Engineer: The target is a GntR family transcriptional regulator from Lachnoclostridium: MGFRSDMPIYLQISMQLKEKILNGEYNNDDKLPSVRELSVIYEVTALTIQRALAQLELEGVIYSKKGVGSFVKPGCHLHLEQQMVIEKTKEYVNNMKNLGLRDNDIFELIKGVIKNE

The starting antibody Fv, numbered sequentially along each chain, is: VH: EVQLQESGPSLVKPSQTLSLTCSVTGDSIFLNMWSWIRKFPGNKLEYMGYITLLGKLFYHPSLKSRISITRDTSKNQYYLQLNSVTTEDTATYYCARGPPEYWGQGTSVTVSS VL: DIVLTQSPATLSVTPGDSVSLSCRASQSVSKYLHWYQQKSHESPRLLIKYATTLHSGIPSRFSGSGSGTDFTLSINSVETEDFGMYFCQQAHYDYFTFGGGTKLEIK

In silico complex, binder last:
């Protein structure tokens, strides 16, 4: 499992779990893999997994049942769409405007990036 | 201010397809969740289905074989198609945004020979 | 199917009375329950979201309570503009359902 060096590993794991929920791999009230199972999957310590799950619970993506595990919180897919698409797009546009780009510059930059992928 | 307006035929024959359009102003259709809801004679409501920001479709199980919800972001419109209608599909049809906090005016559709 | 049962079907009251409307779910819907009002010849409007949260612009005489399977909409001191239909709606599952409605009418 390859992780970026410019972001904490537990945040990268929380983002990957959000993507799995958003793409339908996990649905409302589905149980996520256990801390132990996730430790094996991501090749990290249990403490790192616990921190990733705590972050998801703080953000209202999952809920926990003591002694049972972590579950997808109902309605989170609509919240995740807002967070992972809309809010990231706003952040990108704001960052580009702060660098001095105008609206048309941003459109042309995005077209160029898409074309070269 | 967000406004939604339903349009389409007021009379449809049995076995045909009902097609409705929701025209949206004051918001971009790409940025939200959009629903179709109907009210039957006798004041009963049915949540027919919705389309999410990423284009995911969720339909009431009783309609899943007959319903289609689509959108056209360039026209800022979204659509309902309901195939193989019967007189039991006679209702007022509403379009709505989100957990429905914005509702259209409603359009009355009668299914009759 | 997730069935929402509203009771009573009809409630006749005098303006100034306080009332409670019931919504019972066949399975837990957690707090993902909304309440709507529909007056004659109008579109429905959202009153309460997530069981207890008053929607913006709705008078404070409306309140919601409950979680899981049992929910209540309360109206303190009913006003003449409050008469009409009231519906509950769950948003806990992938598809959404409405209750059968309660008609609030003048006595």
């Amino acid at each position: 499992m390859g992780f970026r060096s410019d972001m904490p590993i537990y945040l990268q794991i929380s983002m990957q779990l959000k993507e799995k929920i958003l793409n339908g791999e996990y649905n409302n009230d589905d149980k996520l893999p256990s801390v132990r199972e996730l430790s094996v999957i991501y090749e990290v310590t249990a403490l790192t997994i616990q921190r990733a799950l705590a972050q998801l619970e703080l953000e209202g993506v999952i809920y926990s049942k003591k002694g049972v595990g972590s579950f997808v919180k109902p309605g989170c897919h609509l919240h995740l769409e807002q967070q992972m698409v809309i809010e990231k797009t706003k952040e990108y546009v704001n960052n580009m405007k702060n660098l001095g780009l105008r609206d048309n510059d941003i459109f042309e930059l995005i077209k160029g990036v898409i074309k070269n992928e | 201010e967000v406004q939604l307006q339903e349009s389409g035929p007021s009379l449809v024959k049995p076995s045909q397809t009902l097609s409705l359009t929701c025209s949206v102003t004051g918001d971009s259709i790409f940025l939200n969740m959009w629903s179709w809801i109907r009210k039957f004679p006798g004041n009963k409501l049915e949540y027919m289905g919705y389309i999410t920001l990423l284009g995911k479709l969720f339909y009431h199980p009783s309609l899943k074989s007959r319903i289609s919800i689509t959108r056209d972001t360039s026209k800022n419109q979204y659509y309902l198609q309901l195939n193989s209608v019967t007189t039991e599909d006679t209702a007022t049809y509403y379009c709505a945004r989100g957990p429905p906090e914005y509702w259209g005016q409603g359009t009355s559709v009668t299914v009759s020979s | 199917d997730i069935v929402l049962t509203q009771s009573p079907a009809t409630l006749s009251v005098t303006p100034g009375d306080s009332v409670s409307l019931s919504c019972r779910a066949s399975q837990s819907v957690s707090k993902y329950l909304h309440w709507y009002q529909q007056k004659s010849h109008e579109s429905p409007r959202l009153l309460i979201k997530y069981a207890t949260t008053l929607h913006s612009g709705i008078p404070s005489r409306f309140s919601g309570s409950g979680s899981g399977t049992d929910f209540t909409l309360s109206i303190n001191s009913v006003e003449t503009e409050d008469f009409g239909m009231y519906f509950c709606q769950q948003a806990h599952y992938d598809y959404f359902t409405f209750g059968g409605g309660t008609k609030l009418e003048i006595k």

Analyst: All structures and binding outcomes here are computed predictions, not measurements.

Engineer: Does heavy-chain M33->F with light-chain Y32->D give the target a stronger partner than the starting design?

Analyst: Yes, a stronger predicted partner, which becomes the current lead. Phenylalanine rests against target L78 as methionine did, while aspartate gives up tyrosine's faint contact with target K73. The ring may suit that leucine better, but neither mutation is isolated.

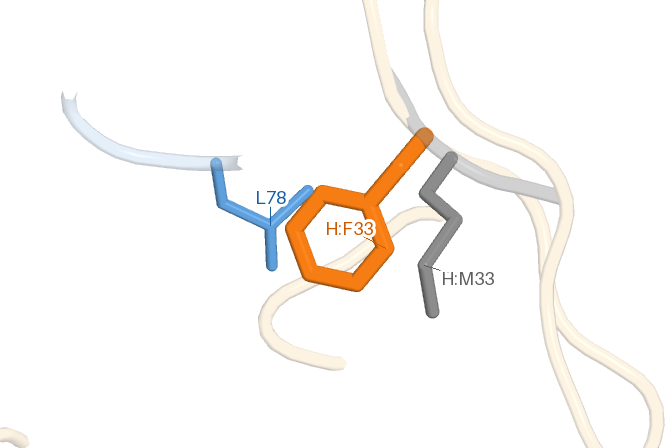
Heavy-chain M33->F beside target L78, with the old side chain gray, the new one orange and target residues blue. Here and below, any dashes link polar atoms that lie close in one sampled model; the discussion ignores those that don't recur across predictions.

Engineer: Is heavy-chain L54->A with light-chain F96->M enhancing, neutral or detrimental for affinity?

Analyst: Severely detrimental, by prediction. Leucine lies against target L22, E81 and V85, and phenylalanine against target L78. The variant has no reliable pose, so lost hydrophobic contact is only a possible cause.

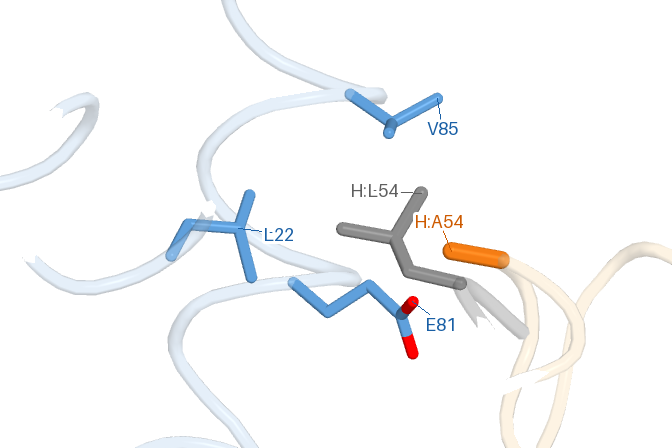
Heavy-chain L54->A with target L22, E81 and V85.

Engineer: Weaker or stronger: the binder with heavy-chain T52->R and L57->T?

Analyst: Much weaker in the model, with no dependable placement. Heavy-chain T52 touches target L78 and hydrogen-bonds to target E81, whereas heavy-chain L57 has no stable contact. Arginine could complement the glutamate's charge but may be too long to fit.

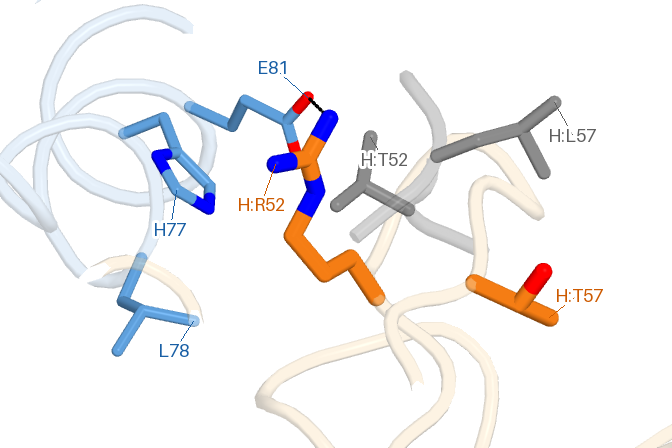
Heavy-chain T52->R and L57->T with target H77, L78 and E81.

Engineer: Is the variant with heavy-chain F30->L, Y50->T and T52->S plus light-chain H92->W predicted to bind more strongly?

Analyst: Yes, it appears to, and it becomes the current lead. Where histidine only grazed the target, tryptophan covers target Y63, K73 and P74 and makes a backbone-to-backbone hydrogen bond with G75. Heavy-chain T50 still meets target L78, heavy-chain S52 leaves that leucine but keeps the bond to target E81, and heavy-chain position 30 stays unengaged. Elsewhere, contacts with target H79 and Q82 appear and some others go. The broad ring plausibly helps, though the gain belongs to the set.

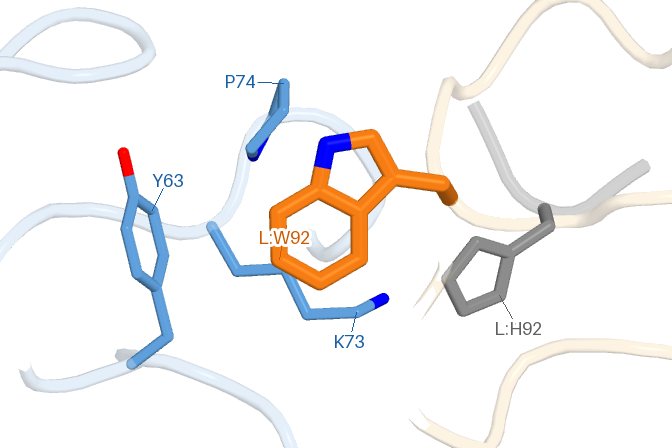
Light-chain H92->W with target Y63, K73 and P74.

Engineer: Which way does binding move with heavy-chain L53->W and light-chain D32->Q, A91->D and D94->R?

Analyst: Sharply downward, as modelled. In the current lead, heavy-chain L53 meets target Q82, V85 and I86. Light-chain D32 forms a salt bridge with target K73, light-chain A91 skims the target, and light-chain D94 hydrogen-bonds to the backbone of target H77 and L78. Added bulk or altered charge could disrupt these, but the new pose is uncertain.

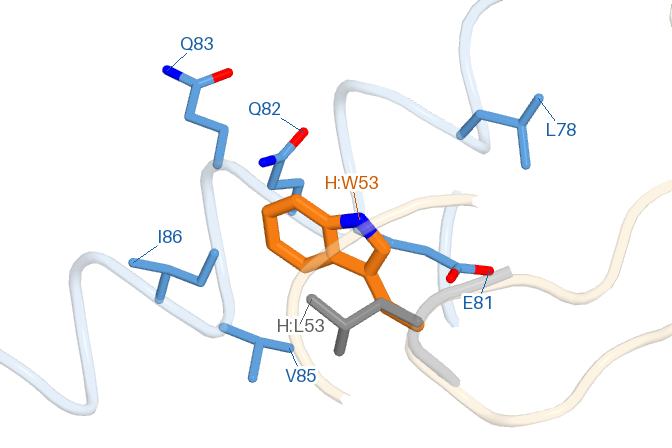
Heavy-chain L53->W, laid onto the earlier pose, with target E81, Q82, V85 and I86.

Engineer: Could you check whether heavy-chain L53->D and L54->H with light-chain Y50->R and D94->E make a stronger partner?

Analyst: No, a far weaker one is predicted, without a trustworthy pose. Both leucines lie along the target helix bearing E81, where polar replacements may fit poorly. Glutamate may overshoot the backbone that light-chain D94 bonds to. Light-chain Y50 only brushes target H79.

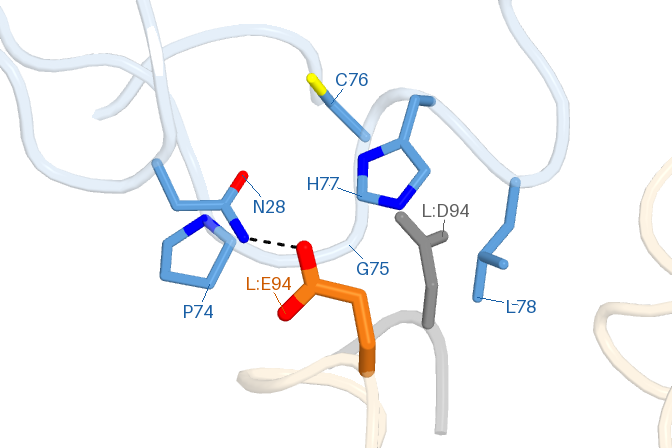
Light-chain D94->E with target G75, H77 and L78.

Engineer: How would you classify heavy-chain S52->R with light-chain W92->Y?

Analyst: Strongly detrimental to predicted affinity. Serine's bond to target E81 and tryptophan's cover of target Y63, K73 and P74 are at stake, and no clear pose emerges. Arginine at heavy-chain 52 again accompanies a large drop, hinting at crowding.

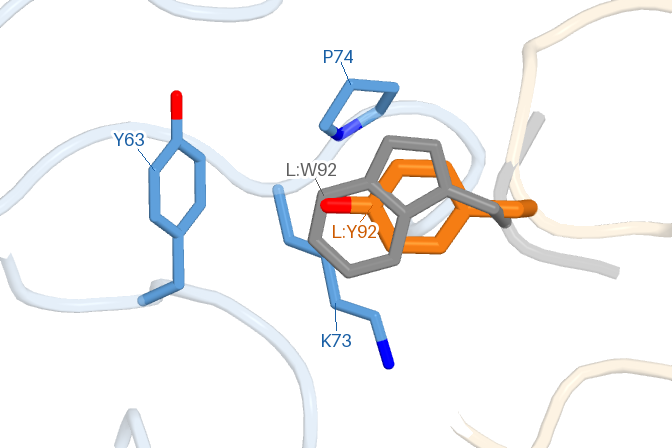
Light-chain W92->Y with target Y63, K73 and P74.

Engineer: Weaker or stronger with heavy-chain F33->I and S52->W?

Analyst: Far weaker, by prediction, and not reliably placed. The ring against target L78 and H79 is removed, and a very large side chain replaces the serine beside target E81. Crowding is plausible again, though either mutation could contribute.

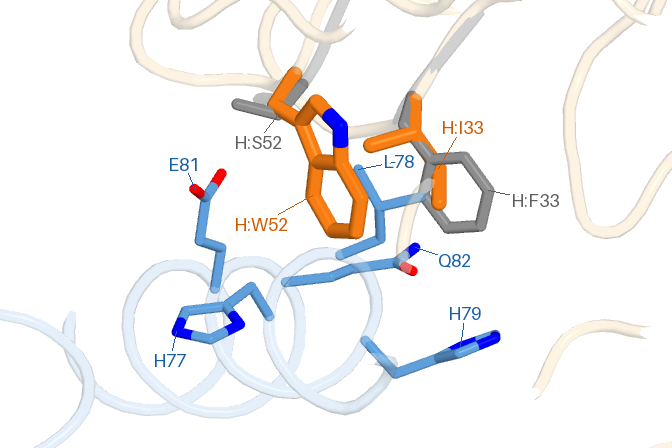
Heavy-chain S52->W and F33->I, laid onto the earlier pose, with target L78, H79 and E81.

Engineer: Is the light-chain D32->Y and W92->Y variant predicted to bind more strongly?

Analyst: No, it appears comparable, so the current lead stays. Light-chain Y32 loses the salt bridge and just grazes target G60. Light-chain Y92 holds target K73 through packing and a backbone hydrogen bond, but leaves target Y63 and P74. Heavy-chain F58 gains contact with target H77, perhaps compensating. This tolerance points to arginine as the likelier problem in the previous W92->Y variant.

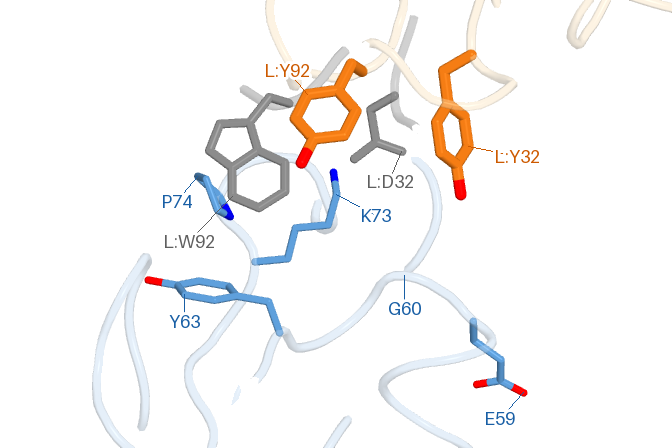
Light-chain W92->Y and D32->Y with target G60, Y63, K73 and P74.

Engineer: What direction does binding take with heavy-chain F33->V and light-chain K31->W, Y93->F and D94->Y?

Analyst: Steeply downward in the prediction. Light-chain Y94 merely skims target G75, losing aspartate's hydrogen bonds to target H77 and L78. Valine keeps target L78 but loses H79. Light-chain position 31 stays unengaged and 93 still meets target P74, so the other two mutations are likelier causes.

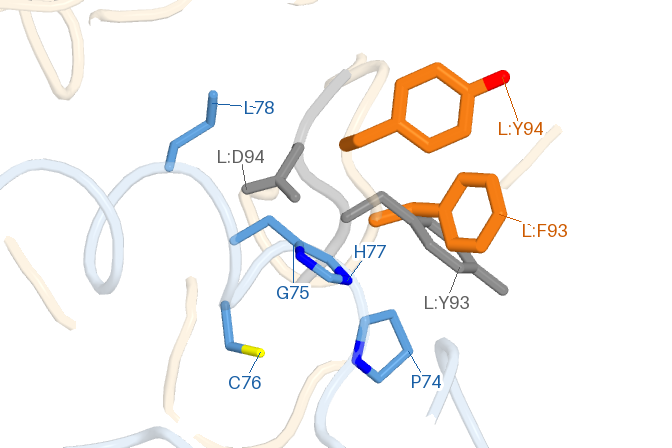
Light-chain D94->Y and Y93->F with target P74, G75, H77 and L78.

Engineer: Does heavy-chain F58->Y with light-chain D32->Y give the target a stronger partner?

Analyst: No, an equivalent one is expected, and it is not kept. Either ring at heavy-chain 58 meets target L78. Light-chain Y32 leans on target K73 in place of the salt bridge, suggesting that charge pair is dispensable.

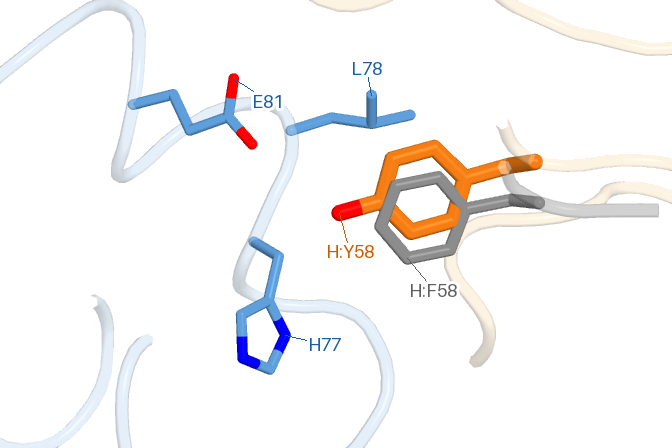
Heavy-chain F58->Y with target H77, L78 and E81.

Engineer: Classify heavy-chain L30->F, F33->M and S52->T with light-chain D32->E: enhancing, neutral or detrimental?

Analyst: Detrimental, as computed. Threonine keeps the bond to target E81, glutamate keeps the bridge to target K73, and heavy-chain position 30 remains unengaged. However, methionine loses target H79, and light-chain D94 loses part of its hold on target G75 and H77. Either loss might explain the decline.

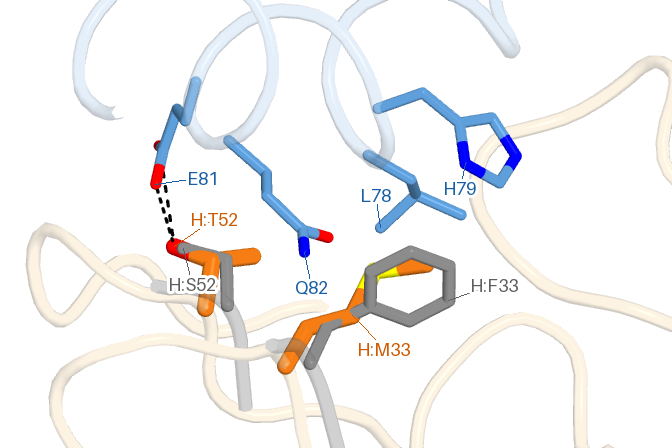
Heavy-chain F33->M and S52->T with target L78, H79 and E81.

Engineer: Weaker or stronger: heavy-chain S52->T with light-chain W92->H?

Analyst: Much weaker, the model predicts. Histidine retains only target K73, giving up Y63, P74 and the G75 bond. Threonine still bonds to target E81 and adds packing, although heavy-chain F33 and T50 lose contacts. The smaller ring looks the likelier cause, but is not isolated.

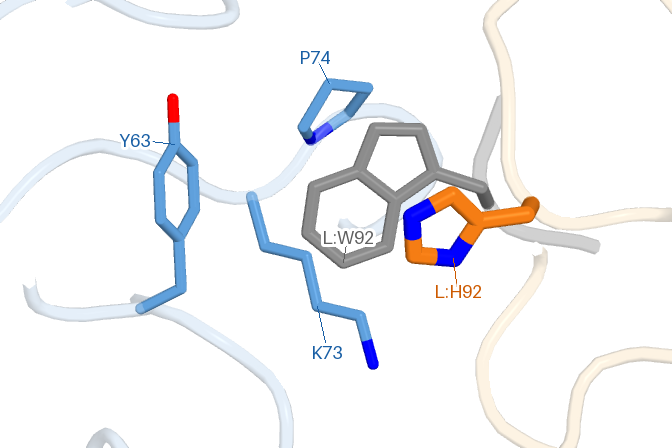
Light-chain W92->H with target Y63, K73 and P74.

Engineer: Is heavy-chain F33->R with light-chain F96->L predicted to bind more strongly?

Analyst: No, it appears to bind more weakly. Arginine stays against target L78 and trades H79 for a hydrogen bond to Q82, while light-chain L96 no longer reaches target L78. The new bond apparently cannot make up for both rings.

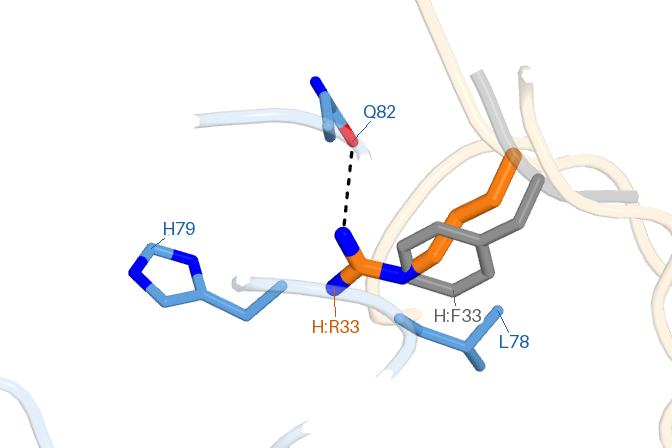
Heavy-chain F33->R with target L78, H79 and Q82.

Engineer: For heavy-chain S28->I and P99->D, what is the direction of any change?

Analyst: Upward: predicted binding improves, and this becomes the current lead. Proline had no lasting contact, whereas aspartate hydrogen-bonds to target H79, bringing CDR-H3 into the interface. A carboxylate pairs well with histidine, and heavy-chain position 28 has no stable contact either way, so the new bond is the likelier reason.

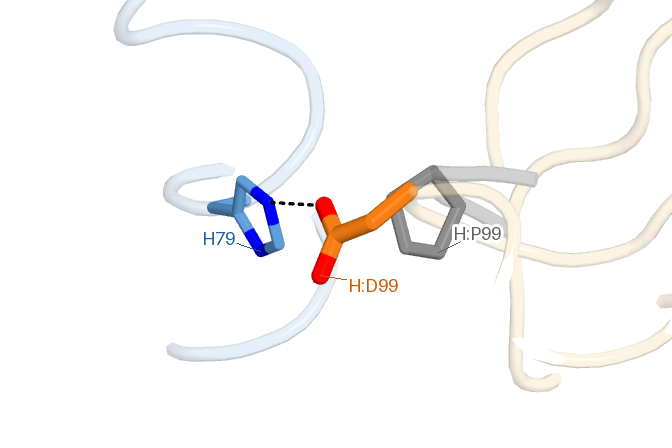
Heavy-chain P99->D with target H79.

Engineer: Could you check whether heavy-chain F33->M with light-chain W92->D makes a stronger partner than the current lead?

Analyst: No, a far weaker one by prediction. Aspartate forms a salt bridge with target K73 but abandons Y63, P74 and the G75 bond, and methionine again loses target H79. Charge pairing seems a poor substitute for broad aromatic contact.

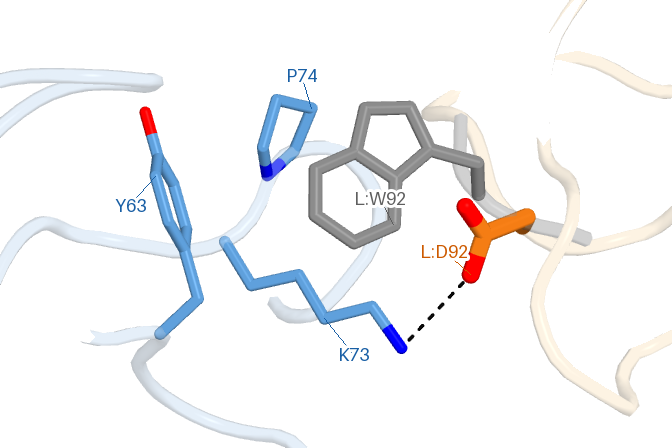
Light-chain W92->D with target Y63, K73 and P74.

Engineer: Are heavy-chain N32->Y and L54->R enhancing, neutral or detrimental?

Analyst: Neutral in the model, so neither is kept. Tyrosine, like asparagine, only brushes target Q82. Arginine preserves leucine's contacts, reaches target V85, bonds to target L22's backbone and forms a salt bridge with target E81. But heavy-chain K56 loses its own bridge to that glutamate and light-chain F96 leaves target L78, so the changes may cancel.

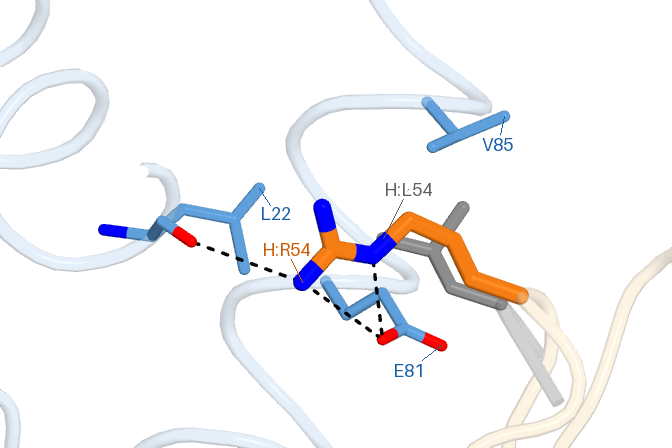
Heavy-chain L54->R with target L22, E81 and V85.

Engineer: Weaker or stronger: heavy-chain D99->L with light-chain D94->G?

Analyst: Far weaker, as predicted. Leucine's side chain cannot hydrogen-bond to target H79, and glycine loses the bonds to target H77 and L78. Only glancing contacts remain at both positions, so either loss could matter.

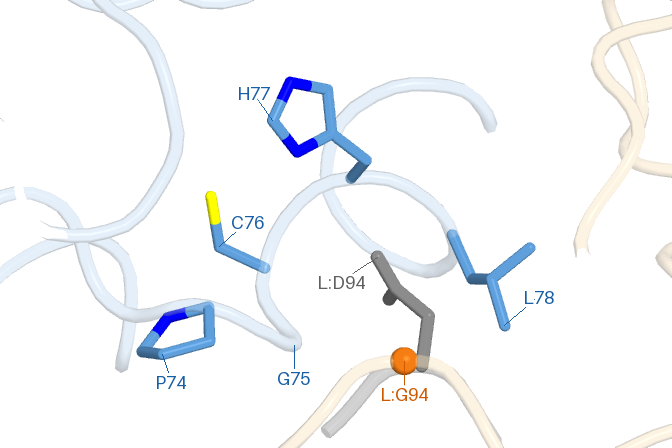
Light-chain D94->G with target P74, G75, H77 and L78.

Engineer: Which design is best overall?

Analyst: The current lead, predicted to bind far better than the start, with a moderately confident interface. It carries heavy-chain S28->I, F30->L, M33->F, Y50->T, T52->S and P99->D, plus light-chain Y32->D and H92->W: VH: EVQLQESGPSLVKPSQTLSLTCSVTGDIILLNFWSWIRKFPGNKLEYMGTISLLGKLFYHPSLKSRISITRDTSKNQYYLQLNSVTTEDTATYYCARGDPEYWGQGTSVTVSS VL: DIVLTQSPATLSVTPGDSVSLSCRASQSVSKDLHWYQQKSHESPRLLIKYATTLHSGIPSRFSGSGSGTDFTLSINSVETEDFGMYFCQQAWYDYFTFGGGTKLEIK

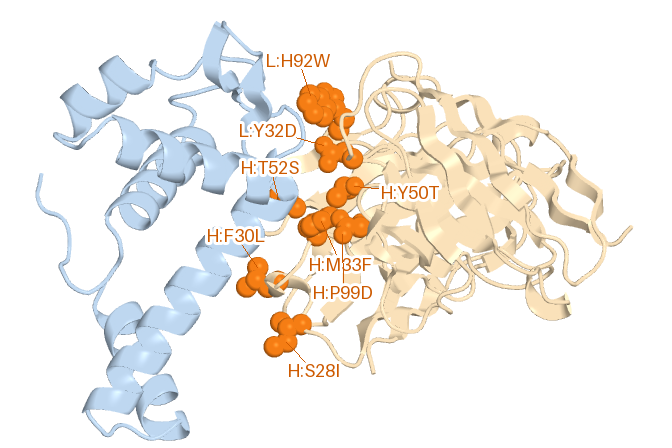
The final complex, with the target pale blue, the binder pale orange and side chains that differ from the start as orange spheres.

Engineer: What does this target want from a binder?

Analyst: The predictions favor surrounding target L78 with heavy-chain F33, T50 and F58 and light-chain F96. They favor a large aromatic at light-chain 92 against target K73, with tryptophan also covering Y63 and P74, and leucines at heavy-chain 53 and 54 along the helix, though arginine is tolerated at 54. For polar contacts, they favor a small hydroxyl side chain at heavy-chain 52 for target E81, aspartate at light-chain 94 for target H77 and L78, and aspartate at heavy-chain 99 for target H79. Light-chain 32 accepts aspartate or tyrosine.

Because the mutations come in groups, these preferences are inferences. The predictions argue against bulk at heavy-chain 52, histidine or aspartate at light-chain 92, losing the rings at heavy-chain 33 and light-chain 96, and replacing light-chain D94.